Q: What are the two proteins here, and where do they meet? The target is a type II toxin-antitoxin system HicB family antitoxin from Peribacillus, and the sequence may be one domain of it. The binder is a nanobody of 121 residues.

Target sequence: MPIYQFYALIEPRDDSFFVKFPDIESCFTEGTTLSEAVNLAEETLGVYLSFCEDERAEIPKASPLNQMEVIQGTSLVLVQVNTDHFKGRT

Starting binder sequence: EVQLVESGGGLVQPGGSLRLSCAASGSISSIYNMAWYRQAPGKGRELVAGISYNGRTNYADSVKGRFTISRDNAKNTLYLQMNSLRPEDTAVYYCAFTALDRSDRKFKTYWGQGTLVTVSS

Predicted complex (target, then binder):
Amino acid sequence: MPIYQFYALIEPRDDSFFVKFPDIESCFTEGTTLSEAVNLAEETLGVYLSFCEDERAEIPKASPLNQMEVIQGTSLVLVQVNTDHFKGRT
Amino acid sequence: EVQLVESGGGLVQPGGSLRLSCAASGSISSIYNMAWYRQAPGKGRELVAGISYNGRTNYADSVKGRFTISRDNAKNTLYLQMNSLRPEDTAVYYCAFTALDRSDRKFKTYWGQGTLVTVSS
Repeated sequence: MPIYQFYALIEPRDDSFFVKFPDIESCFTEGTTLSEAVNLAEETLGVYLSFCEDERAEIPKASPLNQMEVIQGTSLVLVQVNTDHFKGRT
Repeated sequence: EVQLVESGGGLVQPGGSLRLSCAASGSISSIYNMAWYRQAPGKGRELVAGISYNGRTNYADSVKGRFTISRDNAKNTLYLQMNSLRPEDTAVYYCAFTALDRSDRKFKTYWGQGTLVTVSS
């Protein structure tokens, strides 16, 4: 299935926004603006999942919103990716 | 099995520099990202710097401008250049590689044993 949704946690920093995915400990990125951070979150998640599909690796299980903890000073963003957009470059 | 070995830690004066290395051994393929974490006594492990498969880097605010992450993909080696060191940088530093484990078809994070960095003031 090529369409996935994962929540990203966006953490403000002095001059940037750090992005991590609670369900994917190794998936993270950083942007200089909130808009850039969201765009990069989609890119890094899409590449990660496309890599999993290409290698036939286990896909991490996405947690629903009601299992996410609200952390003061951070933003929770639902990120949707279509992995077909990342496989077309092979 | 993949094994990661850190080196380069030690005791340094404030304002000094250290260069950490992390060498991977074993059959390693399909590396998604590499990162340095640190853990000070009584604290949780925190991400210090990361480098993605495409070369994009990220840094914790506390080290930005002072630390530089880099890699040598031919040697499966990760580096952390630490400049202008401060006492609050004192911690055990761990390298981590997220790579495909072909035996069970999962991307796993492999961790080193850690190397101690002490910045005395």

A: The modelled site on the target combines greasy and acidic surface. One helix offers Leu40, Val47, Tyr48 and Phe51, with Glu43 and Glu55 among them. Strands add Phe18, Phe28 and Glu30, and loops add Asp14, Asp15, Glu25, Ser26, Ala57 and Glu58. Numbering is sequential along each chain, not an antibody scheme. Structures and outcomes alike are computed, not measured: the effect of each swap is read by comparing how a structure prediction model scores the interfaces. The starting binder has no dependable modelled position on the target, so its own contacts can't be described.

Q: Start with CDR3 of the binder. With respect to the target, is the R105F candidate predicted to be an improvement on the current lead, which is still the starting design?

A: No, the two are predicted to be roughly equal, so Arg105 stays. The swap trades a long, positively charged side chain for an aromatic, uncharged one. In the model, the binder's Phe105 rests against the target's Ala57, and its backbone hydrogen-bonds with the backbone of Glu58. Phenylalanine can't pair with the acidic residues nearby, which may offset what its ring gains on Ala57. With no reliable earlier pose, that remains a guess.

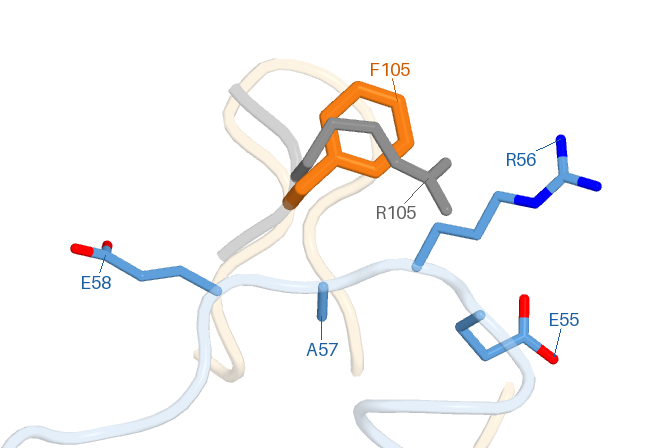
Close-up of R105F, with the old side chain in gray, the new one in orange and the target's Glu55, Arg56, Ala57 and Glu58 in blue. Throughout, dashed lines are the polar contacts of just the one model drawn; some don't hold up in repeat predictions, and the text doesn't count them.

Q: Now CDR2. Could N58G cost the binder some of its grip on the target?

A: No, the grip is predicted to stay as before, and Asn58 is kept. Glycine removes the whole side chain, and with it any chance of side-chain packing or hydrogen bonding. Neither version has a trustworthy pose here, so the contacts can't explain the tie.

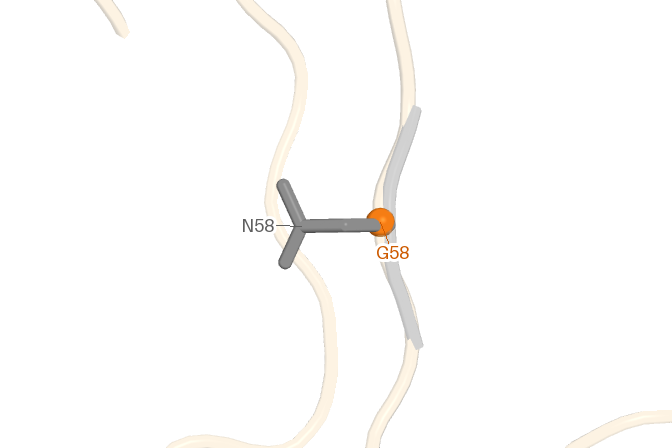
Close-up of N58G, with the old binder laid onto the new pose and no target residue close enough to be drawn.

Q: Does N54E, also in CDR2, leave binding unchanged?

A: Yes, predicted binding is unchanged, and Asn54 remains in the current lead. The new Glu54 only grazes the target's Val47 in the model. Val47 is nonpolar and can't answer a negative charge, so the acid probably finds little to reward it. What Asn54 did beforehand is unknown.

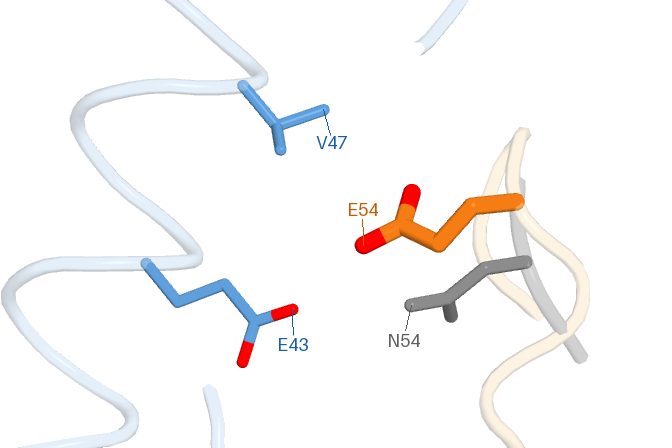
Close-up of N54E, with the target's Glu43 and Val47.

Q: Turn to CDR1. Does the Y32T candidate gain or lose affinity for the target?

A: Neither; its predicted affinity is about the same, so Tyr32 stays. The swap replaces a large aromatic side chain with a small one carrying a methyl and a hydroxyl. The modelled Thr32 sits against the target's Phe51, perhaps through that methyl group. The starting design offers no clear contacts for Tyr32, so what was given up can't be judged yet.

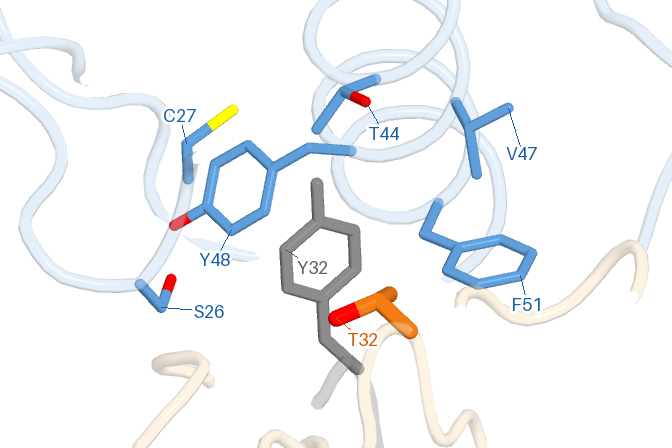
Close-up of Y32T, with target residues including Thr44, Val47, Tyr48 and Phe51.

Q: Back in CDR2, label the Y53I candidate as gain, loss or neutral with respect to binding.

A: Gain, by prediction. Y53I is carried forward, and every later candidate is built on it. Ile53 nestles against the target's Phe51. A compact, fully nonpolar side chain plausibly suits that greasy ring better than tyrosine with its polar hydroxyl, although the earlier position of Tyr53 is uncertain.

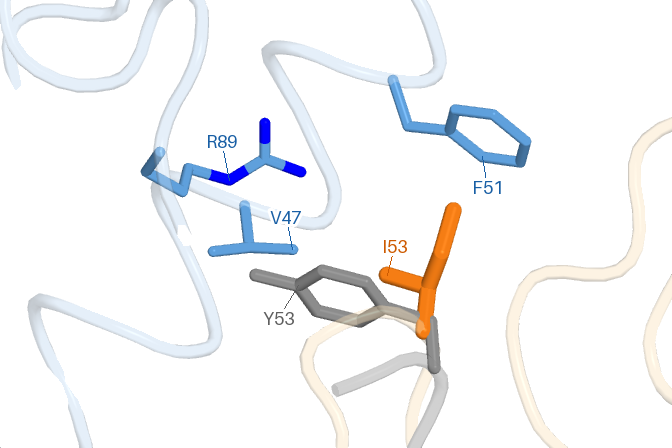
Close-up of Y53I, with the target's Val47, Phe51 and Arg89.

Q: With Ile53 in place, consider Thr109, late in CDR3. Is T109L predicted to improve on the current lead?

A: No, it is predicted to be a step backward, and Thr109 is retained. Thr109 makes only slight contact with the target's Glu25, and Leu109 does no more. The visible changes lie elsewhere on the binder: Asn58 leaves Glu30, Asp61 leaves Asp14, and Arg102 drops its salt bridge with Glu55. Leucine can't hydrogen-bond through its side chain, which may make it a poor neighbor for an acid. The contacts don't show which change matters most.

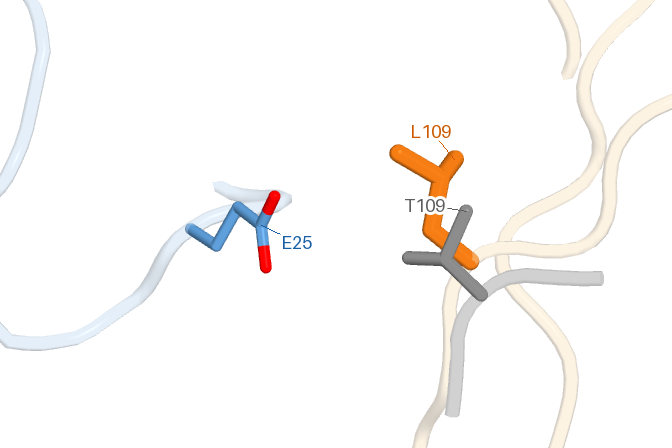
Close-up of T109L, with the target's Glu25.

Q: Next door to Ile53 is Ser52. Could S52I cost the binder some of its grip?

A: No, the grip is predicted to tighten, so S52I joins Y53I in the current lead. Ser52 had no lasting contact with the target, while Ile52 lightly meets Thr44. Elsewhere, the side chain of the binder's Asp61 now hydrogen-bonds to the backbone of Asp15 and moves off Asp14, whose matching negative charge was unfavorable. Against that, Asn33 loses a hydrogen bond to the backbone of Ser26. The larger nonpolar side chain may suit this spot, but its own contact is too slim to account for the gain with certainty.

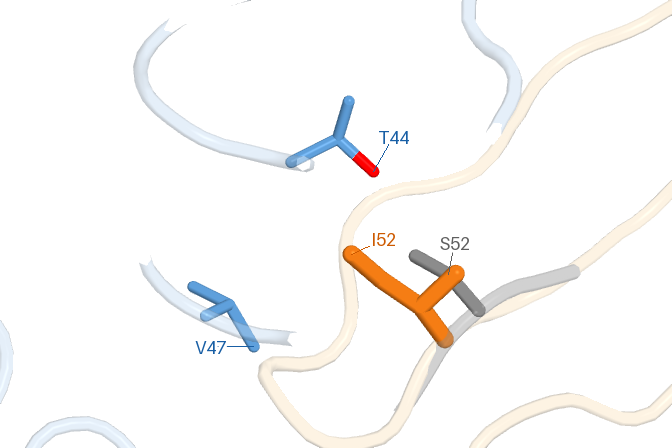
Close-up of S52I, with the target's Thr44 and Val47.

Q: Position 32 again, this time keeping the ring and removing only the hydroxyl. Does Y32F leave binding unchanged?

A: No, predicted binding goes up, and Y32F is carried forward. Tyr32 hydrogen-bonds to Thr44, both to its side chain and to its backbone, while lying against Val47, Tyr48 and Phe51. Phe32 gives up those hydrogen bonds, keeps the three greasy neighbors and adds contact with Ser26 and Cys27. A likely reason is that a fully nonpolar ring is more at home in these mostly greasy surroundings.

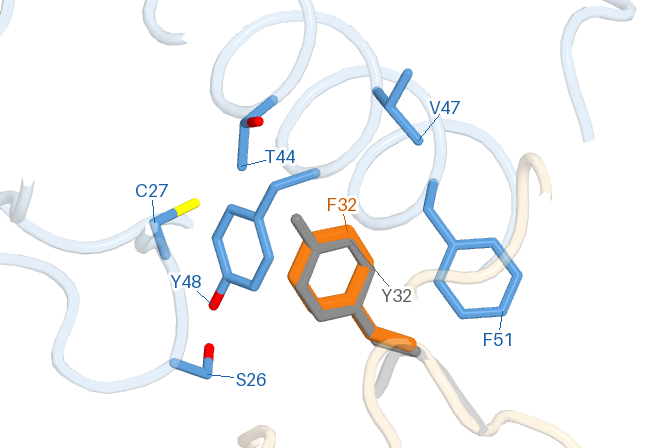
Close-up of Y32F, with target residues including Thr44, Val47, Tyr48 and Phe51.

Q: At the start of CDR3, does the T98F candidate gain or lose affinity for the target?

A: It gains affinity, by prediction, and T98F enters the current lead. Thr98 touches only Ser26 of the target. Phe98 covers Glu25, Ser26 and Tyr48, so a small side chain gives way to one with much more surface and an aromatic partner in Tyr48. That extra coverage probably helps. Nearby, the binder's Thr109 picks up a hydrogen bond to Ser26, while Phe32 moves away from Ser26.

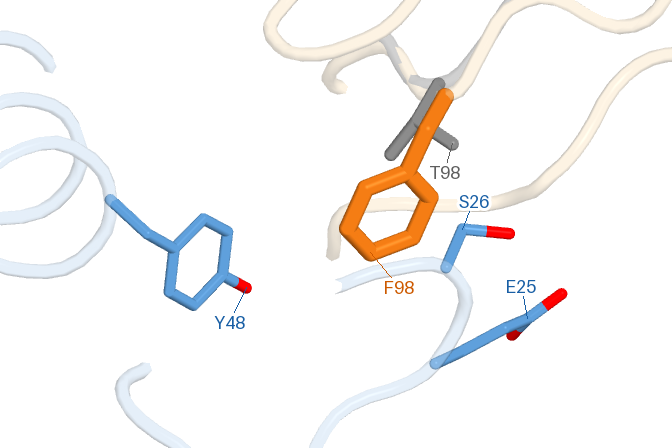
Close-up of T98F, with the target's Glu25, Ser26 and Tyr48.

Q: Ile53 could be trimmed slightly. Is I53V a gain, a loss or neutral with respect to binding?

A: Neutral, as predicted, so Ile53 stays. Ile53 touches both Val47 and Phe51 of the target; the shorter Val53 keeps only Phe51. Elsewhere, the binder's Arg56 settles against Glu43. Valine is still nonpolar and still meets Phe51, which may be enough to hold the prediction level.

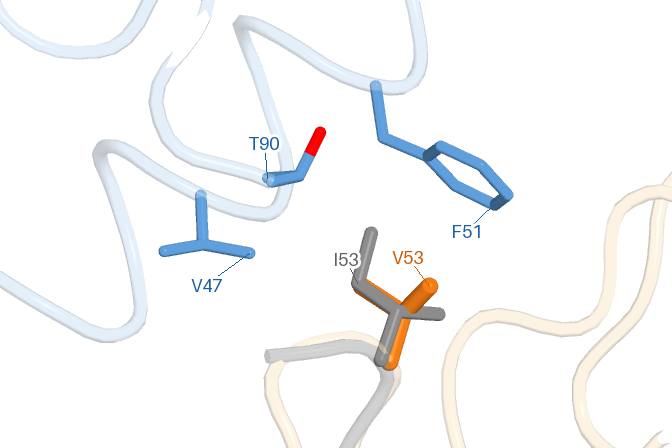
Close-up of I53V, with the target's Val47, Phe51 and Thr90.

Q: What about making position 52 polar again, but with threonine? Is I52T predicted to improve on the current lead?

A: No, it is predicted to be a large step backward, and Ile52 is kept. The light contact with Thr44 is exchanged for an equally light one with Phe28. The wider interface rearranges: the binder's Ser30 leaves Glu55, Leu47 leaves Phe28, and Ile53 leaves Phe51. Some contacts appear in return, with Asn33 on Phe28, Asn58 on Phe18, and the backbone of Tyr59 hydrogen-bonding to Arg13. Threonine is smaller and more polar than isoleucine, which may be what unsettles the fit. Together with S52I, this suggests that position 52 favors a larger nonpolar side chain, even though it hardly meets the target itself.

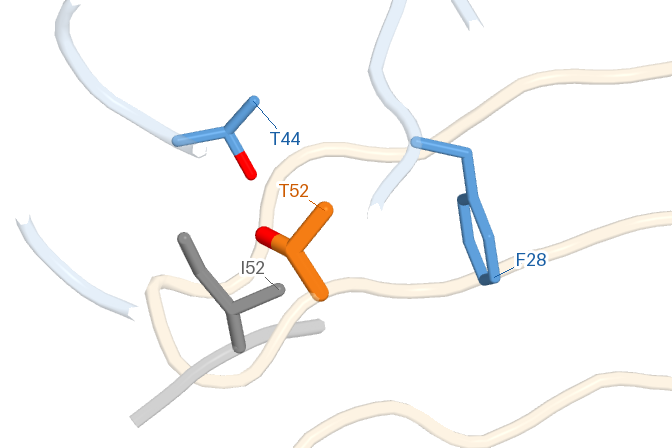
Close-up of I52T, with the target's Phe28 and Thr44.

Q: Phe98 could take on a hydroxyl. Could F98Y cost the binder some of its grip?

A: No, the grip is predicted to stay about as before, and Phe98 is retained. Tyr98 keeps the contacts with Glu25, Ser26 and Tyr48, and adds hydrogen bonds to Tyr48 and to the backbone of Glu25. Those additions bring no predicted benefit, perhaps because a hydroxyl must give up water to make them. The shared aromatic ring seems to be the part that counts.

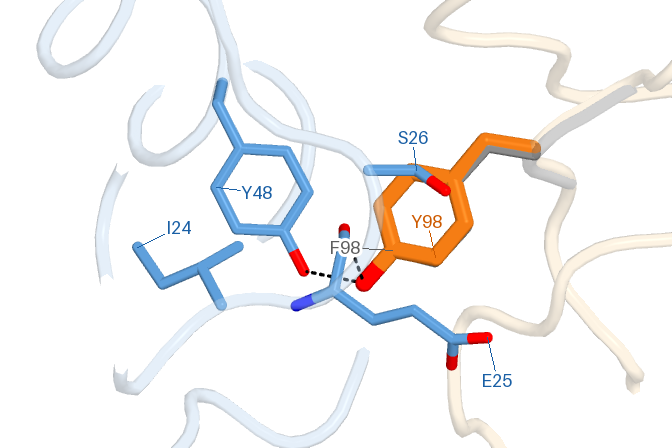
Close-up of F98Y, with the target's Glu25, Ser26 and Tyr48 among the residues drawn.

Q: Does Y59F, at the end of CDR2, leave binding unchanged?

A: Yes, predicted binding is essentially unchanged, so Tyr59 stays. Tyr59 just brushes the target's Glu30, whereas the backbone of Phe59 hydrogen-bonds to it. Also, the binder's Arg56 comes to rest on Glu43, but Asp61 moves close to Glu30, where two negative charges repel. The favorable and unfavorable changes may roughly cancel.

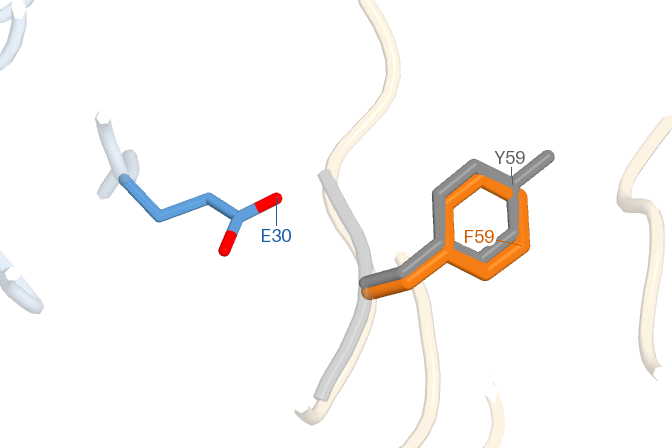
Close-up of Y59F, with the target's Glu30.

Q: Arg102 in CDR3 could become the other long, positive side chain. Does the R102K candidate gain or lose affinity?

A: Neither; predicted affinity is about the same, and Arg102 is kept. Arg102 forms a salt bridge with the target's Glu55, while Lys102 finds no lasting partner. The binder's Asp61 also drifts close to Glu30, an unfavorable match of charges. Losing a salt bridge at no predicted cost suggests that this one adds little, possibly because charged groups pay a price in lost water when they pair.

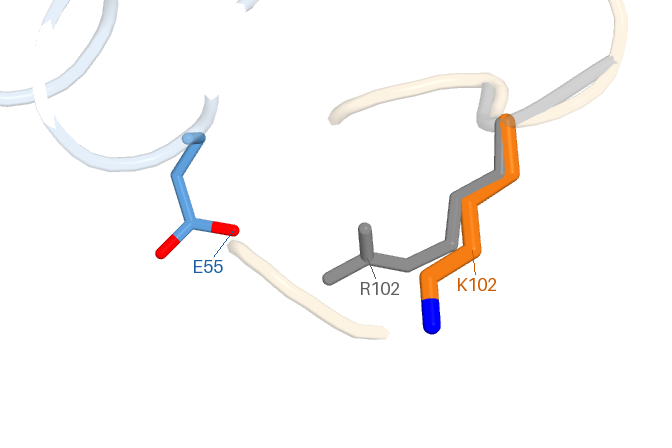
Close-up of R102K, with the target's Glu55.

Q: Label L100F, in the middle of the binder's CDR3, as gain, loss or neutral.

A: Loss, and a large one by prediction, so Leu100 stays. Leu100 sits on the target's Ala57. Phe100 reaches both Ala57 and Glu55, so it touches more of the target while the design fares much worse. Elsewhere, Leu47 parts from Phe28, and Asp61 loses its hydrogen bond to the backbone of Asp15. New contacts form from Phe32 to Thr44, Asn33 to Phe28 and Asp61 to Arg13. The bulkier ring may push the binder out of its better arrangement.

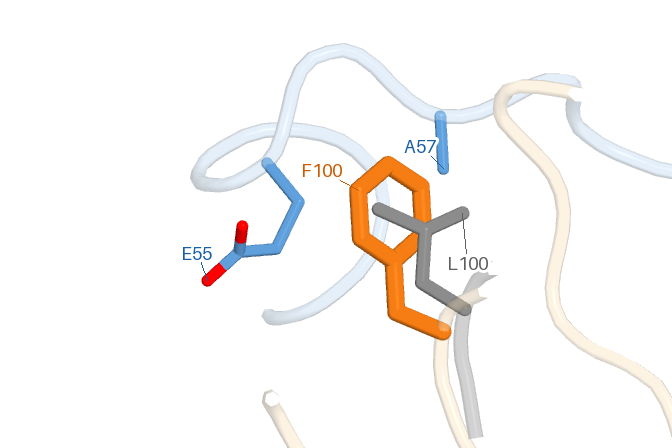
Close-up of L100F, with the target's Glu55 and Ala57.

Q: Return to position 102 and drop the charge altogether. Is R102N predicted to improve on the current lead?

A: No, it is predicted to be roughly equal, and Arg102 remains. The salt bridge with the target's Glu55 disappears, and the shorter, neutral Asn102 makes no lasting contact. This agrees with R102K: neither loss of the pairing changes the prediction much, so the salt bridge looks dispensable.

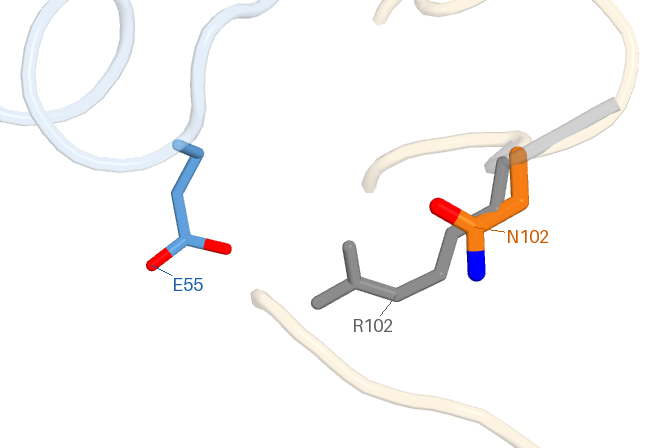
Close-up of R102N, with the target's Glu55.

Q: Which design is the best overall, and how does it compare with the start?

A: It is the one carrying Y32F, S52I, Y53I and T98F, and it is predicted to be far better than the starting design. Its modelled position on the target is now a confident one. Whether it truly binds is unknown.

Final binder sequence: EVQLVESGGGLVQPGGSLRLSCAASGSISSIFNMAWYRQAPGKGRELVAGIIINGRTNYADSVKGRFTISRDNAKNTLYLQMNSLRPEDTAVYYCAFFALDRSDRKFKTYWGQGTLVTVSS

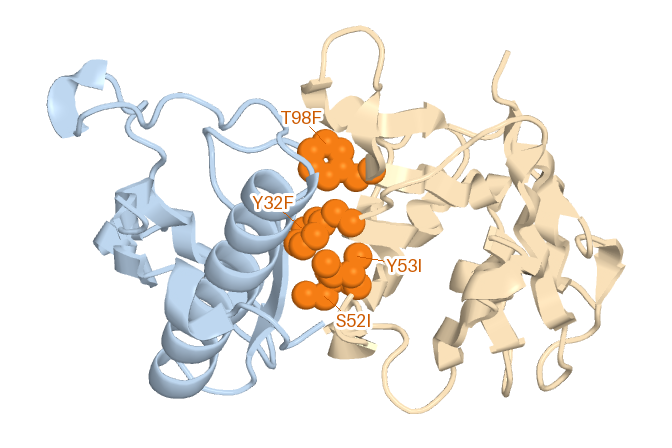
The whole final complex, with the target in pale blue, the binder in pale orange, and the side chains that differ from the start as orange spheres.

Q: What, then, does this target want from a binder?

A: The predictions favor nonpolar side chains facing the helix around Val47, Tyr48 and Phe51. On the binder, position 32 does best with phenylalanine, and position 53 with isoleucine or valine. Position 98 wants an aromatic ring, with or without a hydroxyl. Phe107 also lies on this patch, and Leu47 covers Phe18 and Phe28, though neither was varied.

Position 52 favors isoleucine over serine or threonine, probably through its effect on the surrounding fit. Position 100 favors leucine, and extra bulk there is best avoided. Thr109 is worth keeping over leucine: in the final model it hydrogen-bonds to Glu25 and Ser26.

The target's acids invite positive charge. In the final model, Arg56 pairs with Glu43, Lys64 with Glu30, and Lys106 with Glu58, but none of these was tested by a swap. Not every such pair matters, since position 102 tolerates lysine or asparagine. Arg105 hydrogen-bonds around Glu55 to Glu58, yet R105F came out level on the starting design, where the pose was unreliable, so its value remains open. Adding negative charge near these acids is a risk on general grounds, although N54E showed no predicted penalty.

The broadest lesson is to judge a swap by the whole interface. Here, L100F adds contact and is predicted to do much worse, while Y32F gives up hydrogen bonds and is predicted to do better.